Interviewer: The target is a GNAT family acetyltransferase, with this sequence: MIRKVSIKDAKYLRDITAEELGYDVTLEFMERQIKKLVVDEEKHFIIVYEKEEIGIPIGYVHAELYESIYSEPMFNVLGLAVTKHCQTSGVGRALMEALEEEAKRRNLIGIRLNSSEKRMNAHQFYEHIGYISDKKQKRFLKVF

The starting minibinder is: SPELVRIAAEMRGTEGPTYDQAARWRSGLQRLLAEGDPDGDVIRYLIEHTELDMERALAAANQ

Predicted structure:
Amino acid sequence: MIRKVSIKDAKYLRDITAEELGYDVTLEFMERQIKKLVVDEEKHFIIVYEKEEIGIPIGYVHAELYESIYSEPMFNVLGLAVTKHCQTSGVGRALMEALEEEAKRRNLIGIRLNSSEKRMNAHQFYEHIGYISDKKQKRFLKVF
Amino acid sequence: SPELVRIAAEMRGTEGPTYDQAARWRSGLQRLLAEGDPDGDVIRYLIEHTELDMERALAAANQ
Repeated sequence: MIRKVSIKDAKYLRDITAEELGYDVTLEFMERQIKKLVVDEEKHFIIVYEKEEIGIPIGYVHAELYESIYSEPMFNVLGLAVTKHCQTSGVGRALMEALEEEAKRRNLIGIRLNSSEKRMNAHQFYEHIGYISDKKQKRFLKVF
Repeated sequence: SPELVRIAAEMRGTEGPTYDQAARWRSGLQRLLAEGDPDGDVIRYLIEHTELDMERALAAANQ
């Protein structure tokens, strides 16, 4: 079952995010971010795949509204993760399909994302569900 | 299975479980996996989660 994220999902999403995406944060940090971000429903869309009858999330997708002075609005995927134990069950496809349904409901022109060159399995997954890889980019960072 | 649902509910309802609570959950999940529960993928995921809970409980107890 796919549903909007709840604060009680944080302990499972923390572990999924650390194991599958490599971002290891505290439970308190994850809870704070979820609580903060879900208040702004126009900007953030966070949904989970809950295993029916068991009631735990086994995957999630987080998208933000992406717009610039030269483009129509889109979703930008900030994270898509499914526990490695359930990756053959179509959970990632179901999450992306639900995101696409929401994008259409909002009249967004599409969905975009960046994926690290090292994530070959993710690249194959996106291509299999109809995404096109059209360019590469360098990431620049300055920390203050 | 009803036992899996019960264990999952306890895990969802418990923040910061003790080592012994998490170990009890892990043992129950391992038994369900050995018995061929149809949700084996989810059980393996929950076992991993209980192992993290056990590690966290040990770290807290040692300080």

Designer: All structures here are computed rather than measured, as is every verdict on whether binding strengthens, weakens or holds.

Interviewer: What does G13Q do in the binder's first helix?

Designer: It is predicted to be harmless. Neither glycine nor glutamine keeps a steady contact with the target, which probably explains the indifference. The starting design remains the parent sequence, on which substitutions are made.

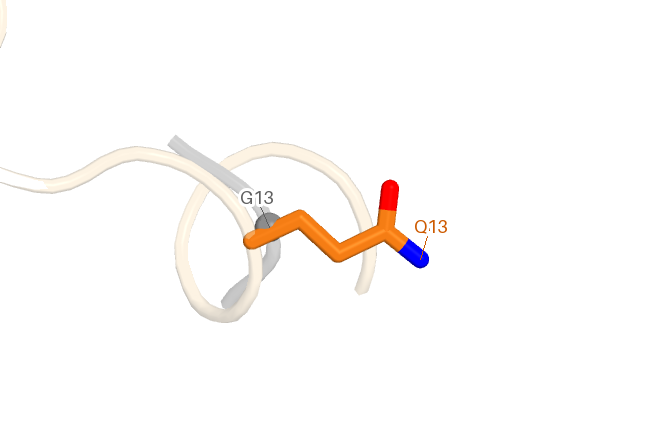
G13Q, with the old residue gray and the new orange; target residues, blue in close-ups, are too distant to appear here. Throughout, dashed lines are the polar contacts of just the one model drawn; some don't hold up in repeat predictions, and the text doesn't count them.

Interviewer: And L52K, in helix 3?

Designer: Predicted affinity rises. Leucine rests against the target's D15. Lysine keeps that contact and also reaches target E19, forming a salt bridge. A long side chain with a positive tip seems better suited to this acidic patch. L52K joins the parent sequence.

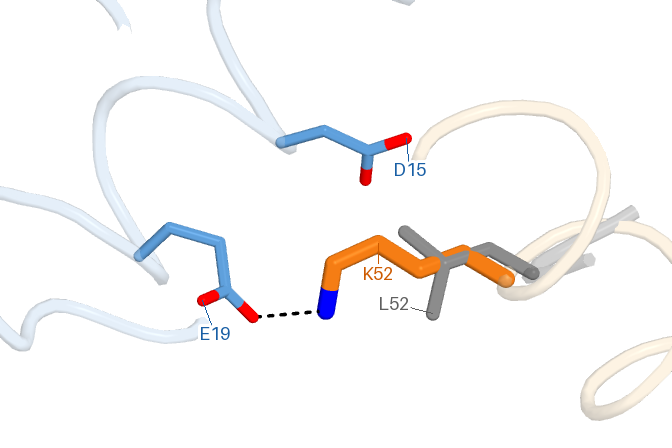
L52K beside target D15 and E19.

Interviewer: What about E48D, one turn away?

Designer: Predicted affinity is about the same, and the parent sequence keeps E48. Glutamate pairs with target K84 but also lies against the negatively charged target E19. The shorter aspartate gives up both and only grazes target H85, so lost attraction and relieved repulsion may cancel.

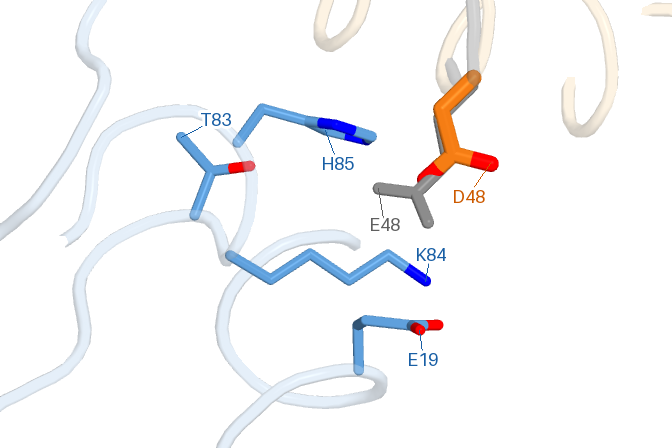
E48D with target E19, T83, K84 and H85.

Interviewer: How do R12E in helix 1 and R56K in helix 3 fare together?

Designer: The predicted effect is strongly negative. In the parent, R12 lies against target Y12, G55 and I56 and hydrogen-bonds to the backbone of I54, while binder R56 pairs with target D15. The new design cannot be placed reliably on the target. The charge reversal is a plausible cause, but the substitutions are not separated.

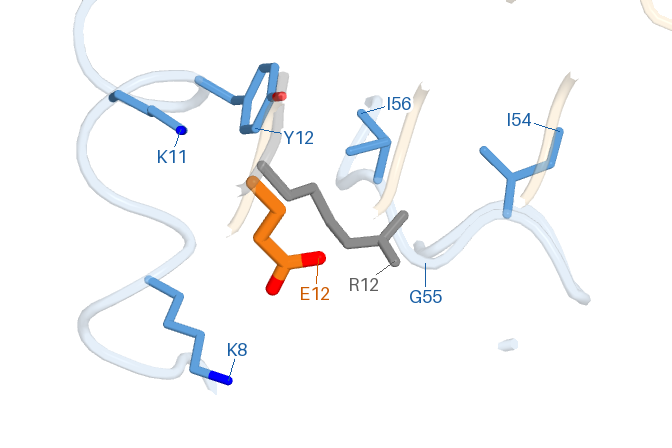
R12E among target K11, Y12, I54, G55 and I56.

Interviewer: What happens with Y45R, in helix 3?

Designer: Predicted affinity falls sharply. The tyrosine sits among target I16, I56, I58, T83 and H85 and hydrogen-bonds to the backbone of P57. With arginine, no dependable binding arrangement emerges. A flexible, charged side chain probably makes a poor replacement for a ring in this largely hydrophobic pocket.

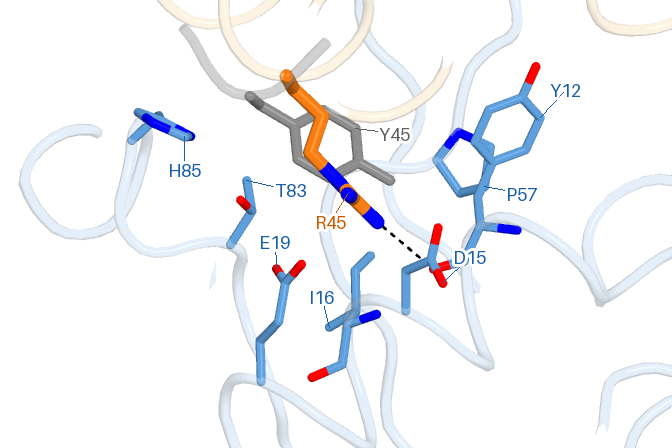
Y45R with target I16, P57, T83 and H85.

Interviewer: And A8F, in helix 1?

Designer: It is predicted to be very harmful. Alanine just brushes target I54 and I56, and with phenylalanine the binder's placement becomes uncertain. Those neighbours are hydrophobic, but there may be room for little more than a methyl group.

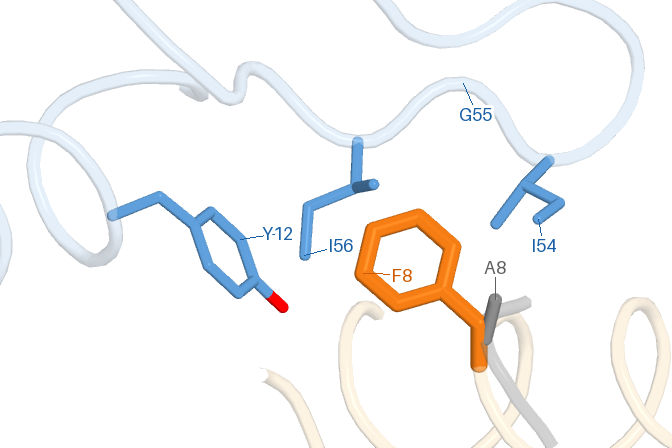
A8F near target Y12, I54, G55 and I56.

Interviewer: What does R56L do?

Designer: Predicted affinity is lower. Arginine forms a salt bridge with target D15, despite the nearby positive target R14, whereas leucine has no lasting contact. Binder D53 gains a salt bridge with target K11, and binder R12 rearranges its hydrogen bonds, but apparently neither makes up for the loss.

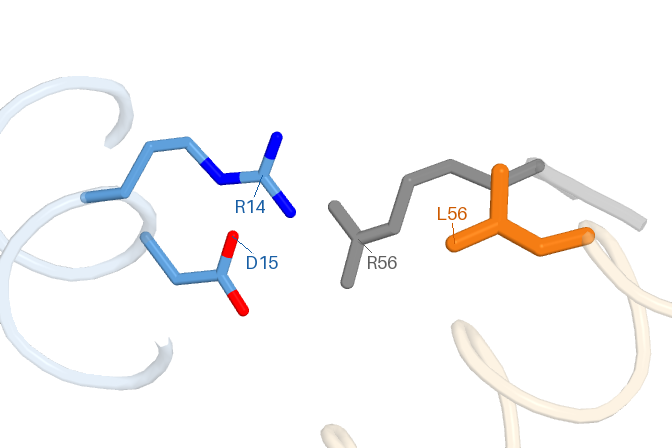
R56L beside target R14 and D15.

Interviewer: How about A8L?

Designer: The predicted effect is strongly negative. Alanine's light touch on target I54 and I56 gives way to a complex too uncertain to interpret. Since leucine and phenylalanine both fare badly, size is the likely problem.

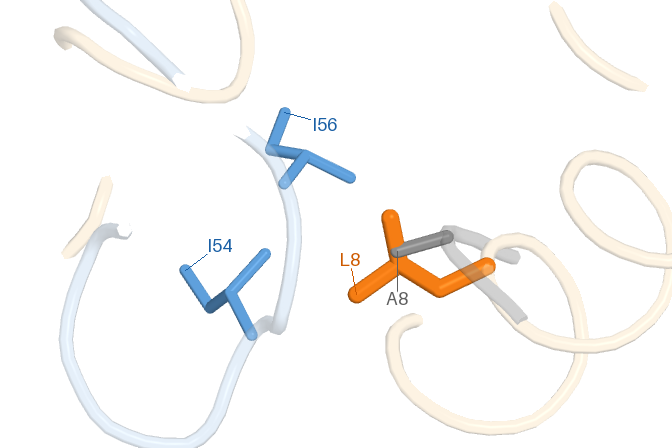
A8L beside target I54 and I56.

Interviewer: What about D41Y, early in helix 3?

Designer: Predicted affinity falls. Aspartate touches target H85, and tyrosine adds contact with target C86 and a hydrogen bond to K51. However, binder V42 loses target I54, and binder R12 loses backbone hydrogen bonds to target K11 and Y12. The ring may make its local gains by shifting the rest of the interface.

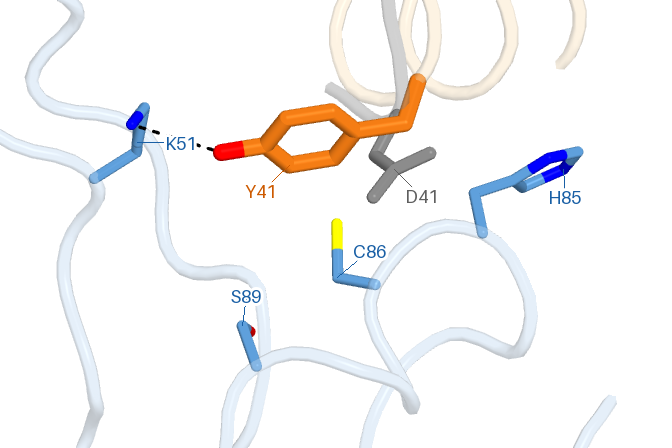
D41Y with target K51, H85, C86 and S89.

Interviewer: And R56E?

Designer: It is predicted to be harmful. Glutamate could in principle pair with target R14, but it hardly reaches it, and the salt bridge to target D15 is gone. Binder R12 also loses contacts with target K11 and Y12. Pairing with D15 seems to matter more than avoiding R14.

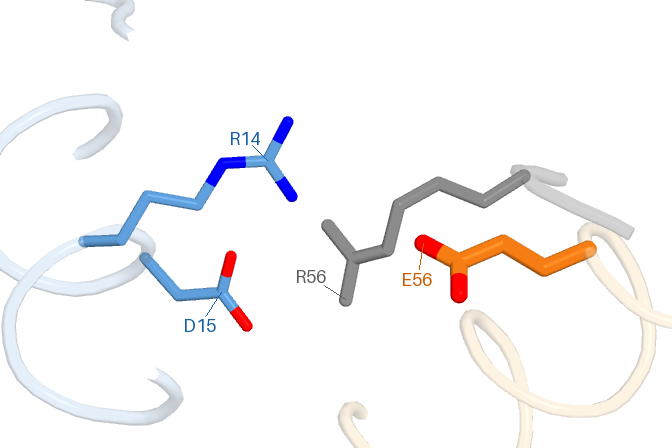
R56E near target R14 and D15.

Interviewer: What comes of combining R12Q with R44E, in helix 3?

Designer: This design has lower predicted affinity. Glutamine still touches target Y12 and I56 and adds K8, but lacks arginine's contact with G55 and hydrogen bond to the I54 backbone. At binder position 44, contact with target H85 dwindles. Either substitution, or both, could be responsible.

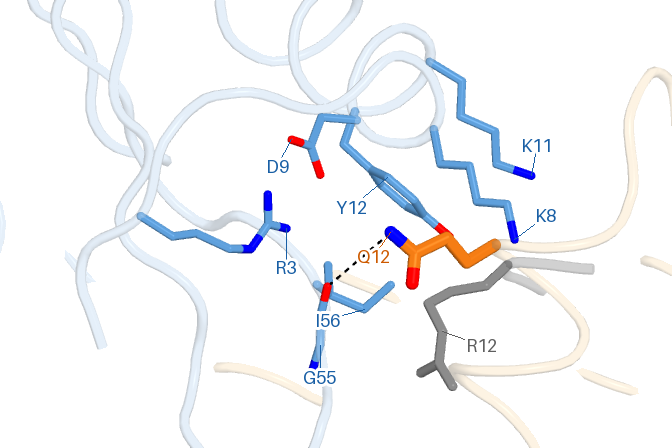
R12Q among target K8, K11, Y12, G55 and I56.

Interviewer: And D39L, in the loop before helix 3, with L46R in the helix itself?

Designer: Predicted affinity falls steeply. In the parent, D39 forms a salt bridge with target K51, and L46 rests on target I56. The new design has no trustworthy placement. It removes a charge beside a lysine and adds one beside an isoleucine; both look unfavorable, but their shares are unknown.

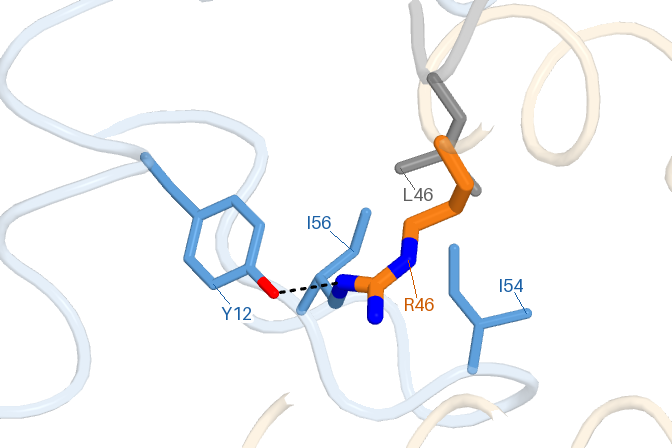
L46R with target Y12, I54 and I56.

Interviewer: What does Y45F do?

Designer: Predicted affinity is much higher. Removing the hydroxyl costs the hydrogen bond to target P57, and contact with I58 goes too. The ring keeps target I16, I56, T83 and H85 and gains Y12. Elsewhere, binder D39 meets target I54, and binder H49 meets target K11. Burying a hydroxyl means stripping away its water, so a wholly nonpolar ring may settle here more easily. The parent sequence now carries L52K and Y45F.

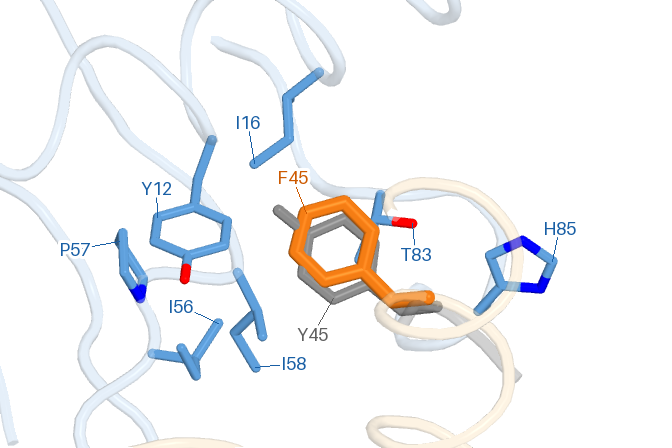
Y45F surrounded by target Y12, I16, I56, P57, I58, T83 and H85.

Interviewer: How does R56Y fare on that parent?

Designer: Its predicted effect is negative. Tyrosine hydrogen-bonds to target R14 but gives up the salt bridge to D15, and binder K52 loses its bridge to target E19. A neutral hydrogen bond is probably a poor trade for those charge pairs.

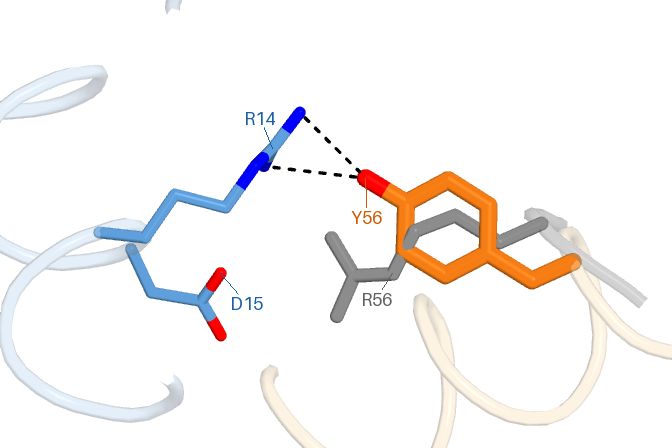
R56Y next to target R14 and D15.

Interviewer: What about E15R with G16V, in the loop after helix 1?

Designer: Together they are predicted to be helpful. Binder E15 sits near the similarly charged target E31. Arginine instead forms salt bridges with target E28 and E31 and lies against L27. Valine only skims L27, where glycine has no stable contact. Turning repulsion into attraction is a plausible explanation, though neither substitution is assessed alone. Both enter the parent sequence.

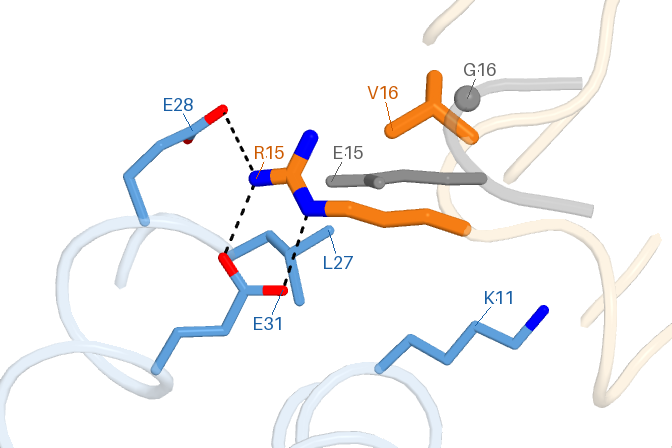
E15R and G16V with target K11, L27, E28 and E31.

Interviewer: And F45Y, restoring the tyrosine?

Designer: Predicted affinity falls, so F45 stays. The hydrogen bond to the target's P57 backbone returns, as does contact with I58, but the ring loses target Y12 and I56. This supports the idea that the ring's fit matters more than that hydrogen bond.

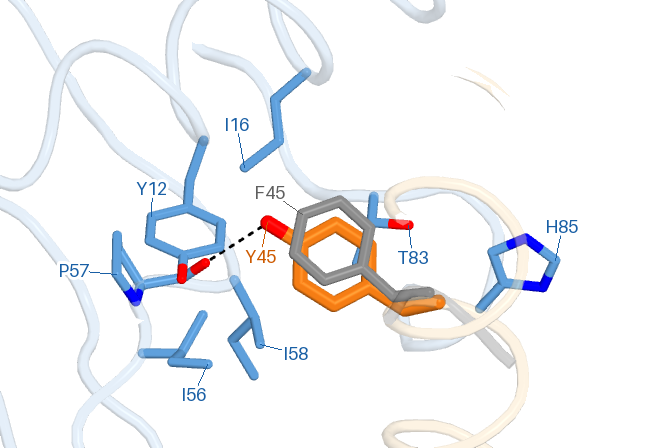
F45Y among target Y12, I16, I56, P57, I58, T83 and H85.

Interviewer: Which design comes out best overall?

Designer: The one carrying E15R, G16V, Y45F and L52K, with a confidently modelled interface and much higher predicted affinity than the start. Its sequence is: SPELVRIAAEMRGTRVPTYDQAARWRSGLQRLLAEGDPDGDVIRFLIEHTEKDMERALAAANQ

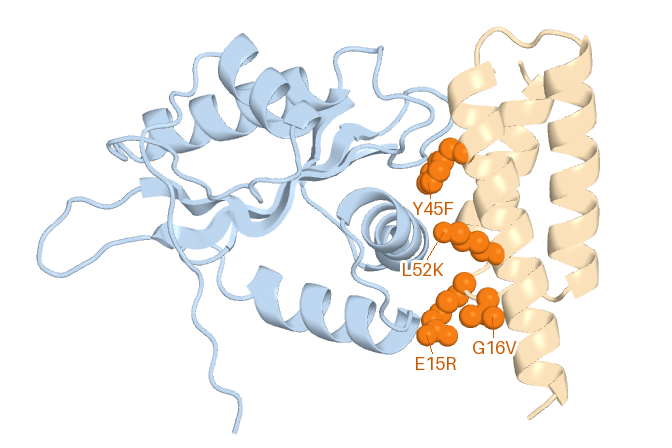
The whole complex, with the target pale blue, the binder pale orange, and the E15R, G16V, Y45F and L52K side chains as orange spheres.

Interviewer: What does this target want from a binder?

Designer: The predictions favor a closely fitted nonpolar center. Binder position 45 does best with phenylalanine, seated among target Y12, I16, I56, T83 and H85. Binder L4, A8, V42 and L46 cover target I54 and I56, and position 8 favors small alanine. Binder R12 lies along the same target loop and looks worth keeping, although it is only replaced alongside other substitutions.

Around that center, they favor complementary charges: lysine at 52 for target E19, arginine at 56 for target D15, and arginine at 15, accompanied by V16, for target E28 and E31. Binder D39 pairs with target K51, while positions 13 and 48 tolerate the substitutions tried.

They disfavor bulk at 8, arginine or tyrosine at 45, tyrosine at 41, and giving up the salt bridge at 56. An added hydrogen bond can leave predicted affinity lower when packing or charge pairs are lost along the way.